The starting design is a 120-residue nanobody (VHH) modelled against an oxidoreductase from Burkholderiaceae. All structures and binding outcomes here are computed predictions, not laboratory measurements.

Target sequence: MIHTDQPVRYGAGQYAQIAVPGHAVLADAPRCYSFACAPQPGGQTRLHFHVRRVPGGAFTEWLFEADRSGARVTLTAPLGAFGRTTGGGRPMVCVAGGSGLAPVKALLESMVDEPHVPDVTLFFGARTQADLYCIDEIEALAARWAGRFIFVPVLSNEPHGSPWSGHAGFCTEFLDAYCDVASSAFFLCGPPAMVDAVRDAVASRVSAAHIHFDRFLDQSTLQTEEI

Starting design: QVQLQESGGGLVQAGGSLRLSCAASGSTDSILYMGWYRQAPGKEREQVAGIYLFGATIYADSVKGRFTISRDNDTVYLQMNSLKPEDTAVYYCAAIDSSKLLLGLHIDYWGQGTQVTVSS

In silico complex, binder last:
Amino acid sequence: MIHTDQPVRYGAGQYAQIAVPGHAVLADAPRCYSFACAPQPGGQTRLHFHVRRVPGGAFTEWLFEADRSGARVTLTAPLGAFGRTTGGGRPMVCVAGGSGLAPVKALLESMVDEPHVPDVTLFFGARTQADLYCIDEIEALAARWAGRFIFVPVLSNEPHGSPWSGHAGFCTEFLDAYCDVASSAFFLCGPPAMVDAVRDAVASRVSAAHIHFDRFLDQSTLQTEEI
Amino acid sequence: QVQLQESGGGLVQAGGSLRLSCAASGSTDSILYMGWYRQAPGKEREQVAGIYLFGATIYADSVKGRFTISRDNDTVYLQMNSLKPEDTAVYYCAAIDSSKLLLGLHIDYWGQGTQVTVSS
């Protein structure tokens, strides 16, 4: 949990960058974490994040090697194009790659209890099966979703001879299999190459007003905050 | 909860044509993929053709240009032209259900199969 001097206002699907002043790596290479709690009207001064210890992960090793209560961090928040932006009733097509799954998942989690939710197709592009994460959480989300929820993992570099029987390649190759592109709203988050490829693939069929992506990063707030 | 019923199999001479149909019934609103697999005696079942929910198609190399898959609501068709003796097999309709999530392309439902025999 991070305490801030000023309220931070954020929407579902947004995240924060956390830097550790004076740390050899983390002072200049902040780490991204999605907000763990639903946003409150007027913002919040208590910000919750779920952090799992990762061997060799600079931030998680720093966090778990000592009691960091009272430590100060630099917070840039909110980030992400998604906020509480919806598709305006259109079916939602979400394309996530790498760490870009977290903002997309957070957006969808913010909607799951609404009385009327759109149909959703969620592509998760990764290199190998080992790079797929949060699968159990996505399964739980899909089970609670009142509309259609399609989850499509796509692996671009799974080793030959792998037991993987799912899709191989890039998410752009499967868009037309799992969504009506022209009638959908797009929510893209991940590596620039993936985001640009999807935008290019749908540009002739979908107005830019219905395409939302993480390349719209805005440094909204940079604060020194206390853990 | 989904039943698949094939029809249209039979005996045909080489060079001839057949049209297979597969009707899906039951809880069909969650079907994302319907397709055809075949199994010749002594061989493993292999994919022949498939069609995804919004129209993308896939074909085995051995049938490209000769077979065409199409879909009308909950029924898929396989138009098989220029048939060869090598196409002799039991043809199975197959479907994938969205409630299973697509972590792997595991067929959730199989039809009973329909025999296709191509005589020389």

Residues are numbered sequentially along each chain, not by an antibody scheme. In CDR1, binder Leu32 rests on target Tyr178. In CDR2, Tyr52 lies against target His167, Ala177 and Tyr178, Phe54 covers target Ala177 through Asp180, and Ala56 touches target Ala177. The backbones of binder Leu53 and Phe54 also hydrogen-bond to that of Ala177. In CDR3, Leu101 meets target Phe151, Leu103 meets target Ile135, and Leu105 follows the target loop from Ser165 to His167. Every substitution is made in the binder, starting from the best version so far, called the working design.

## Candidate 1

Q: Is the nanobody predicted to bind worse after Tyr52 to Lys?

A: Yes, far worse, so Tyr52 stays. Its ring lies against target His167, Ala177 and Tyr178, whereas the lysine variant cannot be placed reliably on the target. A flexible, charged chain probably makes a poor replacement for that broad surface.

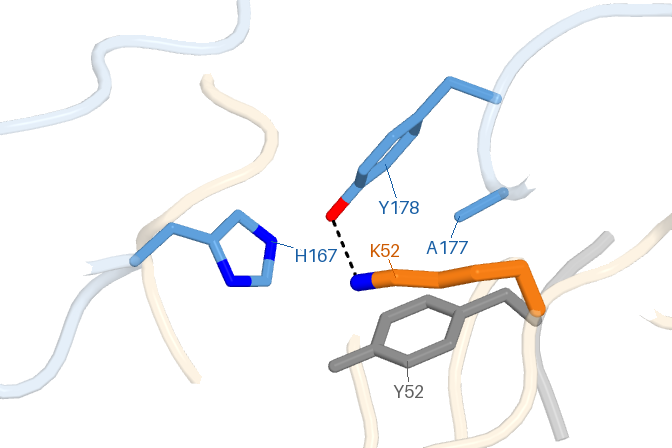
Binder Tyr52 (gray) to Lys (orange), with target His167, Ala177 and Tyr178 in blue. Dashes in these pictures mark polar contacts in a single prediction; only those that persist from model to model count as bonds in the text.

## Candidate 2

Q: True or false: Phe54 to Leu would cost the binder some predicted binding.

A: True, and the loss is large. Phe54 spreads across target Ala177, Tyr178, Cys179 and Asp180, but with leucine no dependable binding arrangement emerges. Being hydrophobic seems insufficient here without the ring's size or flatness. Phe54 is kept.

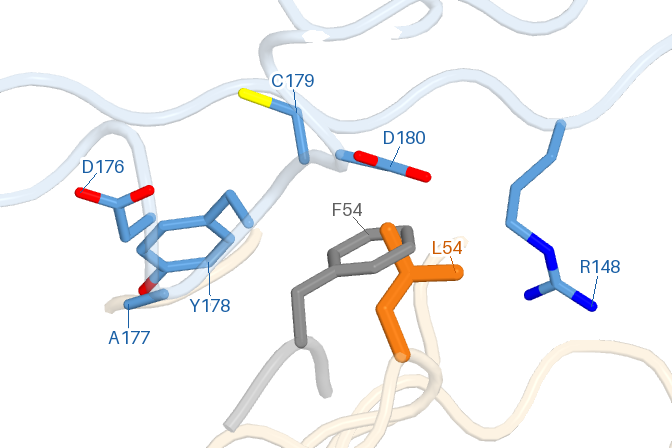
Binder Phe54 to Leu, with target Arg148 and Asp176 through Asp180.

## Candidate 3

Q: Is the Gly104 to Thr variant predicted to bind the target more strongly?

A: Yes, far more strongly, and it becomes the working design. Glycine only grazes target Ser165 and Gly166, while threonine hydrogen-bonds to Ser165. That bond, perhaps helped by a stiffer loop, seems to outweigh what is lost: binder Tyr52 leaves target His167, binder Phe54 stops resting on target Ala177, and binder Leu105 gives up part of its hydrogen bonding to Ser165.

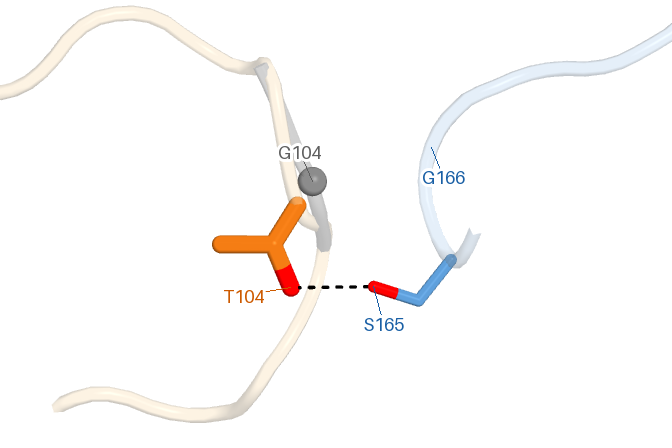
Binder Gly104 to Thr, beside target Ser165 and Gly166.

## Candidate 4

Q: With Asp29 to Asn, Phe54 to Leu and Leu105 to Gly, is predicted binding worse than in the working design?

A: Yes, much worse, and none is kept. Beforehand, Asp29 has a backbone hydrogen bond with target Arg148, Phe54 covers target Tyr178 through Asp180, and Leu105 holds the target's Ser165 loop. Afterwards, the binder's placement is uncertain. Phe54 to Leu is damaging alone in the starting design and may suffice to explain this, but the effects cannot be separated.

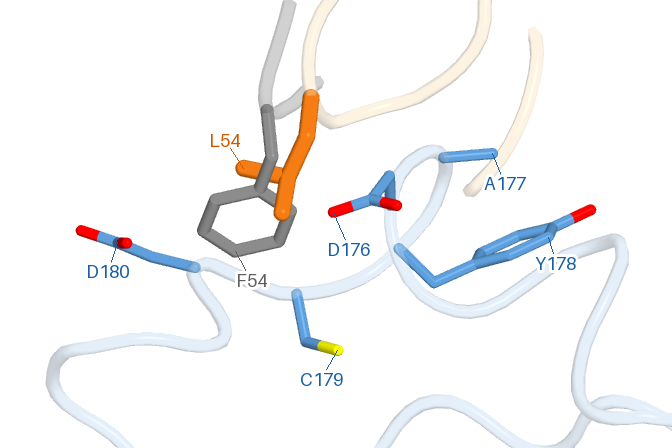
Binder Phe54 to Leu, with target Asp176 through Asp180.

## Candidate 5

Q: True or false: Phe54 to Arg would weaken modelled binding.

A: True; modelled binding falls steeply, so Phe54 remains. Its contact with target Tyr178, Cys179 and Asp180 gives way to a complex too uncertain to interpret. Target Asp176 and Asp180 might look like partners for arginine, but opposite charge apparently cannot make up for losing the ring.

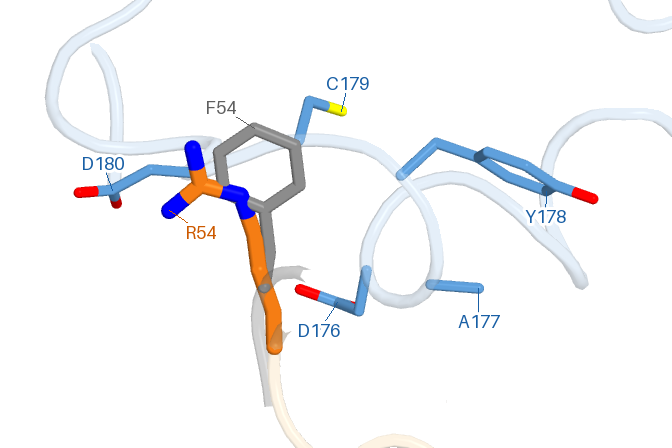
Binder Phe54 to Arg, with target Asp176 through Asp180.

## Candidate 6

Q: Is the Leu101 to Trp variant expected to bind more tightly?

A: No, it is expected to bind far more weakly and is set aside. Leucine sits against target Ile138, Glu139 and Phe151. Tryptophan keeps these neighbours, reaches target Ala142 and hydrogen-bonds to Glu139. The contacts do not explain the loss, though the bulky ring may fit awkwardly between helix and strand.

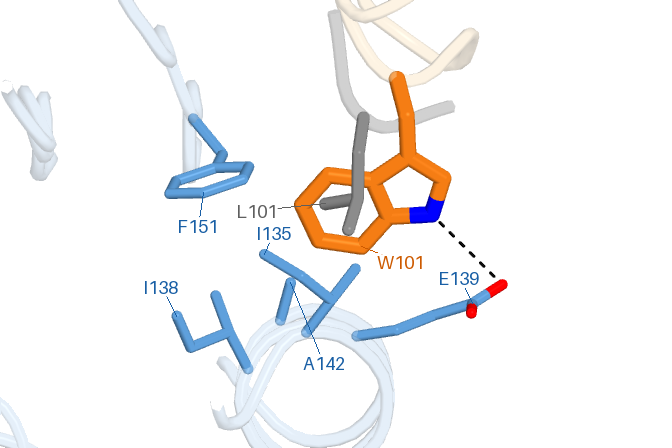
Binder Leu101 to Trp, with target Ile138, Glu139, Ala142 and Phe151.

## Candidate 7

Q: Does Leu102 to Phe make a worse predicted binder than the working design?

A: Yes, by a wide margin, so Leu102 stays. Leucine touches target Tyr178 and forms a backbone-to-backbone hydrogen bond with target Phe151. Phenylalanine abandons both for target Ile135. Binder Thr104 settles against target Ser165, but binder Leu103 leaves target Trp164. The larger side chain probably displaces CDR3 from the target strand.

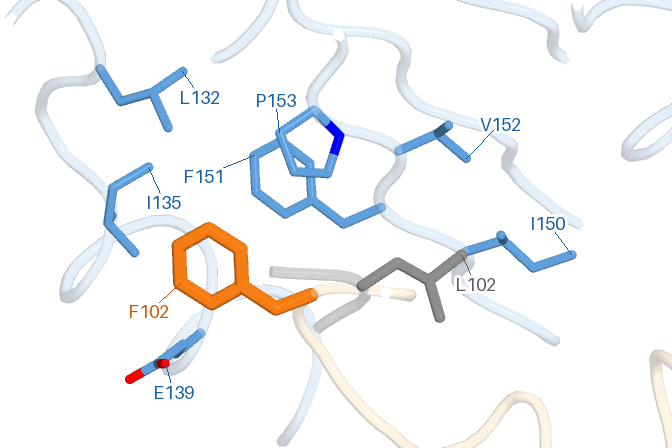
Binder Leu102 to Phe, with target Ile135 and Ile150 through Pro153.

## Candidate 8

Q: True or false: Leu105 to Pro would reduce computed binding.

A: True; the computed loss is large, and Leu105 is retained. Leucine pairs its backbone with that of target Ser165 and lies along Gly166 and His167. Proline keeps only the Gly166 contact, and binder Leu103 shifts from target Trp164 to Ile135. Proline's constrained backbone and missing amide hydrogen plausibly disrupt the pairing.

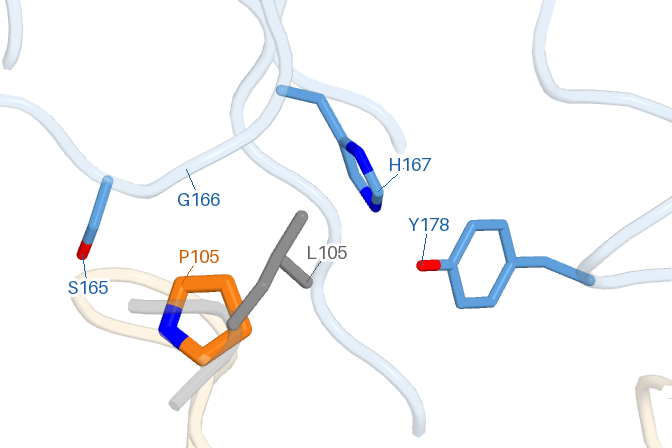
Binder Leu105 to Pro, with target Ser165, Gly166, His167 and Tyr178.

## Candidate 9

Q: Is the Tyr52 to Val variant predicted to bind more strongly?

A: No, its predicted binding is much weaker, and the working design stands. Tyrosine leans on target Ala177 and Tyr178, while the valine variant has no trustworthy docked position. Valine may be too short to fill the ring's space.

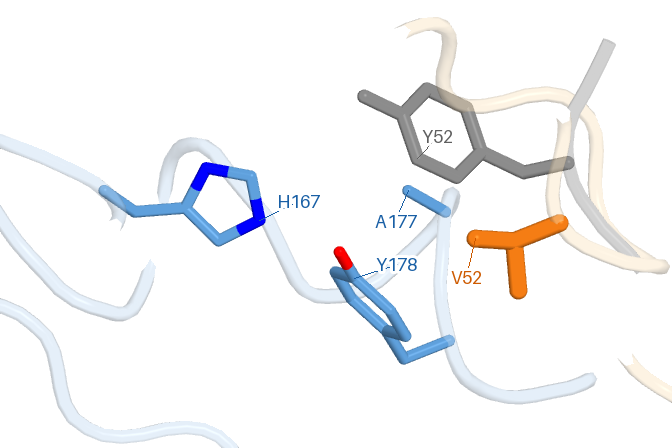
Binder Tyr52 to Val, with target His167, Ala177 and Tyr178.

## Candidate 10

Q: Is the nanobody expected to bind worse after Leu102 to Ala?

A: Yes, far worse, so the substitution is dropped. Alanine loses leucine's hold on target Phe151 and Tyr178 and merely brushes target Glu139 and Pro153. Binder Leu103 and Thr104 gain contacts, but binder Leu101 leaves Glu139, and binder Leu105 loses target Gly166 and its backbone bond to Ser165. Since both alanine and phenylalanine fare badly, leucine's size and shape probably help position CDR3.

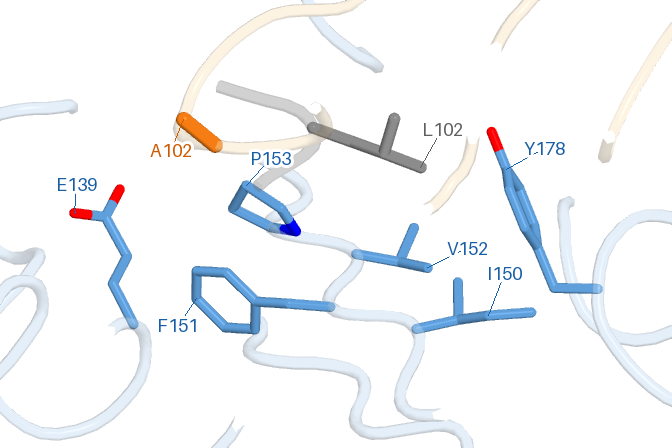
Binder Leu102 to Ala, with target Glu139, Phe151, Pro153 and Tyr178.

## Candidate 11

Q: True or false: Tyr52 to Met would cost some predicted binding.

A: True, a great deal of it, and Tyr52 stays. Methionine still touches target Ala177 and Tyr178, although binder Leu32 loses target Ile150. So small a change in contacts hardly explains the outcome. Together with lysine and valine, it suggests that this site favors tyrosine's rigid ring.

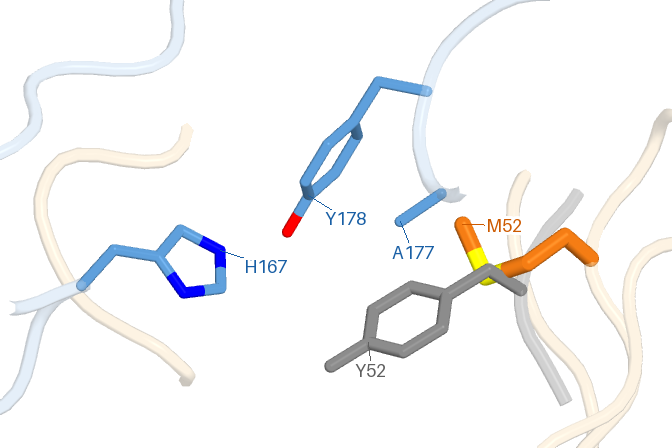
Binder Tyr52 to Met, with target His167, Ala177 and Tyr178.

## Candidate 12

Q: Is the Leu103 to Lys variant modelled as a stronger binder?

A: No, it is modelled as far weaker and is discarded. Leucine rests on target Trp164, whereas lysine lies against target Ile135. Losing the tryptophan contact and bringing a charge into largely nonpolar surroundings are both likely costs, despite nearby target Glu139.

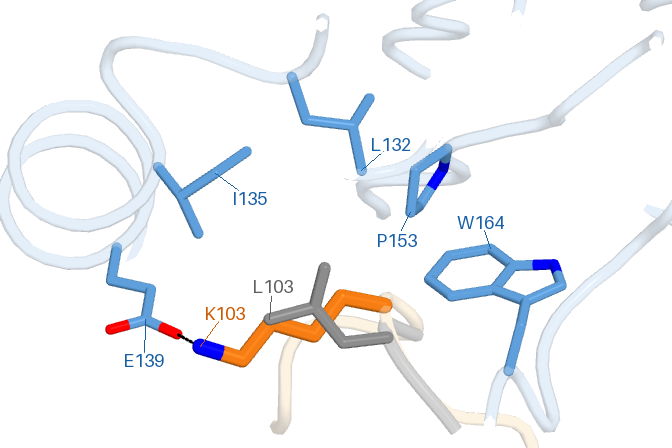
Binder Leu103 to Lys, with target Ile135, Glu139, Pro153 and Trp164.

## Candidate 13

Q: Is predicted binding worse after Leu32 to Val than in the working design?

A: No, it is predicted to be better, and Val32 joins Thr104 in the working design. Both side chains touch target Ile150 and Tyr178, and binder Phe54 now regains contact with target Ala177. The shorter valine may let CDR2 settle closer while preserving its own hydrophobic contacts.

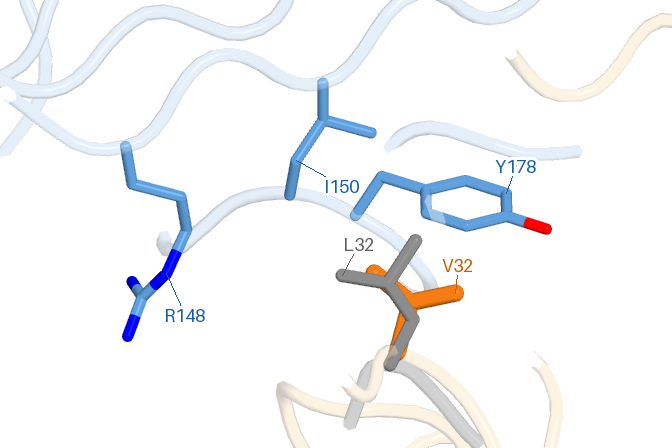
Binder Leu32 to Val, with target Arg148, Ile150 and Tyr178.

## Candidate 14

Q: True or false: Leu103 to Ile would lower the expected affinity.

A: True; expected affinity drops, so Leu103 remains. Leucine now touches target Pro153 and Trp164, but isoleucine reaches only Trp164. Binder Ser98 picks up target Ile150, while binder Thr104 loses its hydrogen bond to target Ser165. Branching closer to the backbone may disturb both the local fit and the neighbouring residue.

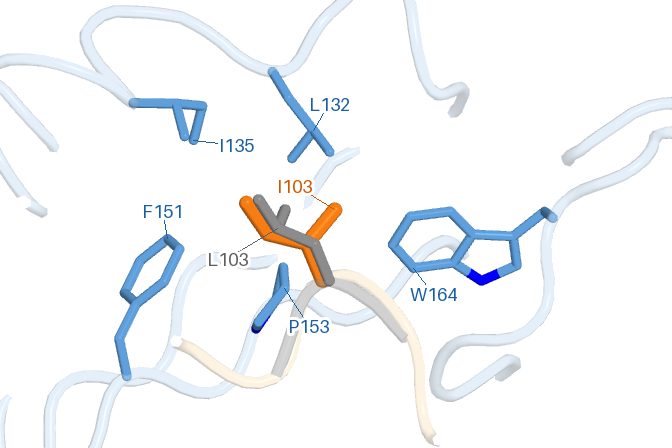
Binder Leu103 to Ile, with target Leu132, Ile135, Pro153 and Trp164.

## Candidate 15

Q: Is the variant combining Asp29 to Phe, Leu53 to Ile and His106 to Glu predicted to bind more strongly?

A: Yes, predicted binding improves, and all three enter the working design. Ile53 keeps leucine's contact with target Arg148 and adds target Ile150. Position 29 goes from grazing Arg148 to having no consistent partner, and Glu106 only skims target Ser165, where histidine rests beforehand. Binder Ser30 also gains Arg148, and binder Leu102 gains target Val152. Closer packing along this target strand may explain the improvement, but no single substitution can be credited.

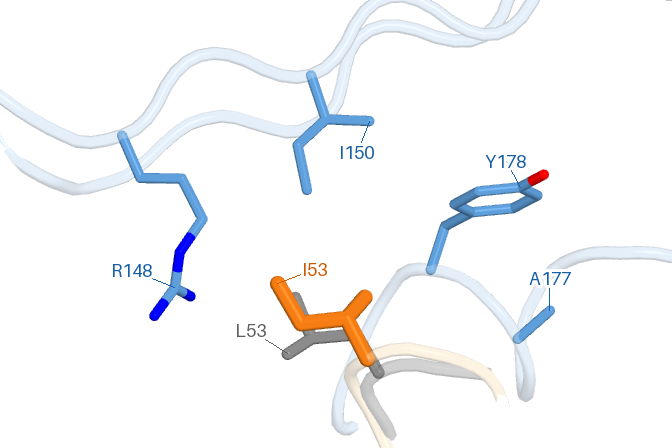
Binder Leu53 to Ile, with target Arg148, Ile150, Ala177 and Tyr178.

## Candidate 16

Q: Is computed binding worse after Tyr52 to Leu, Leu101 to Val and Thr104 to Arg?

A: Yes, far worse, and none is carried forward. Leu52 keeps target Ala177 but loses Tyr178. Val101 retains target Glu139 and Phe151 and adds Pro153, while Arg104 lacks threonine's hydrogen bond to target Ser165. Binder Leu103 gains a backbone bond to target Gly166, but binder Val32, Ile53 and Phe54 lose target Tyr178, Ile150 and Ala177, respectively. Loosening around Tyr178 probably contributes, though each substitution's share is unknown.

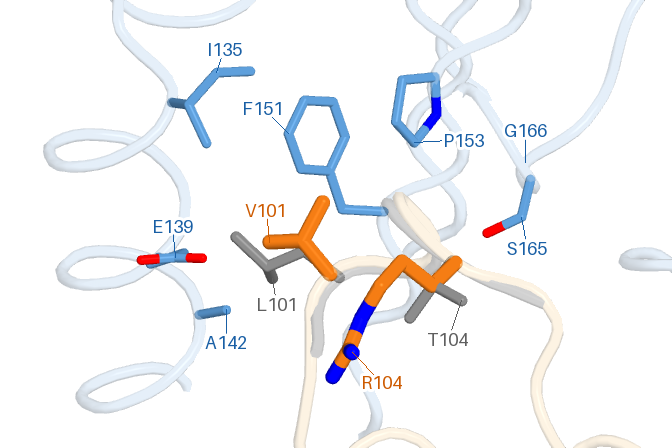
Binder Leu101 to Val and Thr104 to Arg, with target Glu139, Phe151, Pro153, Ser165 and Gly166.

## The final design

The best design overall is candidate 15, predicted to bind far better than the start, with a confidently modelled interface. It carries Asp29 to Phe, Leu32 to Val, Leu53 to Ile, Gly104 to Thr and His106 to Glu.

Final sequence: QVQLQESGGGLVQAGGSLRLSCAASGSTFSIVYMGWYRQAPGKEREQVAGIYIFGATIYADSVKGRFTISRDNDTVYLQMNSLKPEDTAVYYCAAIDSSKLLLTLEIDYWGQGTQVTVSS

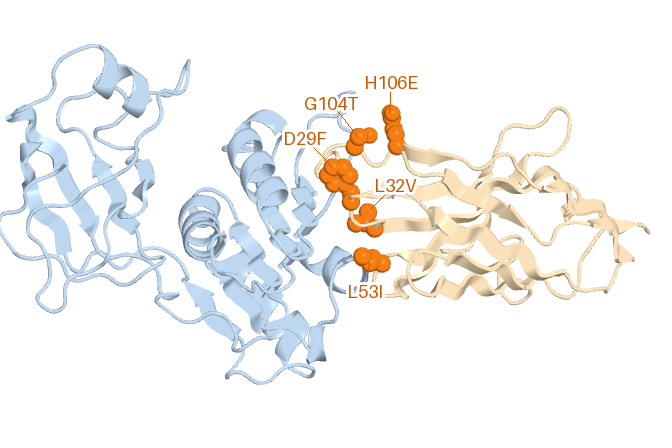
The whole final complex, with the target pale blue, the binder pale orange and side chains that differ from the start as orange spheres.

## What this target wants

The predictions favor a mostly hydrophobic, closely fitted surface. Around target Ala177 and Tyr178, they favor the binder's aromatic Tyr52 and Phe54, with compact Val32 bridging target Ile150 and Tyr178. Binder Ile53 fits beside target Arg148 and Ile150, although its benefit is not isolated.

In CDR3, they favor leucines: Leu101 on target Glu139 and Phe151, Leu102 on target Val152 and Tyr178, and Leu103 on target Pro153 and Trp164. Target Ser165 is the polar anchor, hydrogen-bonding to the binder's small, polar Thr104 and the backbone of its Leu105.

The predictions argue against removing the rings at binder positions 52 and 54, placing positive charge there or at 103, enlarging 101, resizing 102, moving the branch at 103, or putting proline at 105. They favor preserving shape and backbone pairing over simply adding contacts.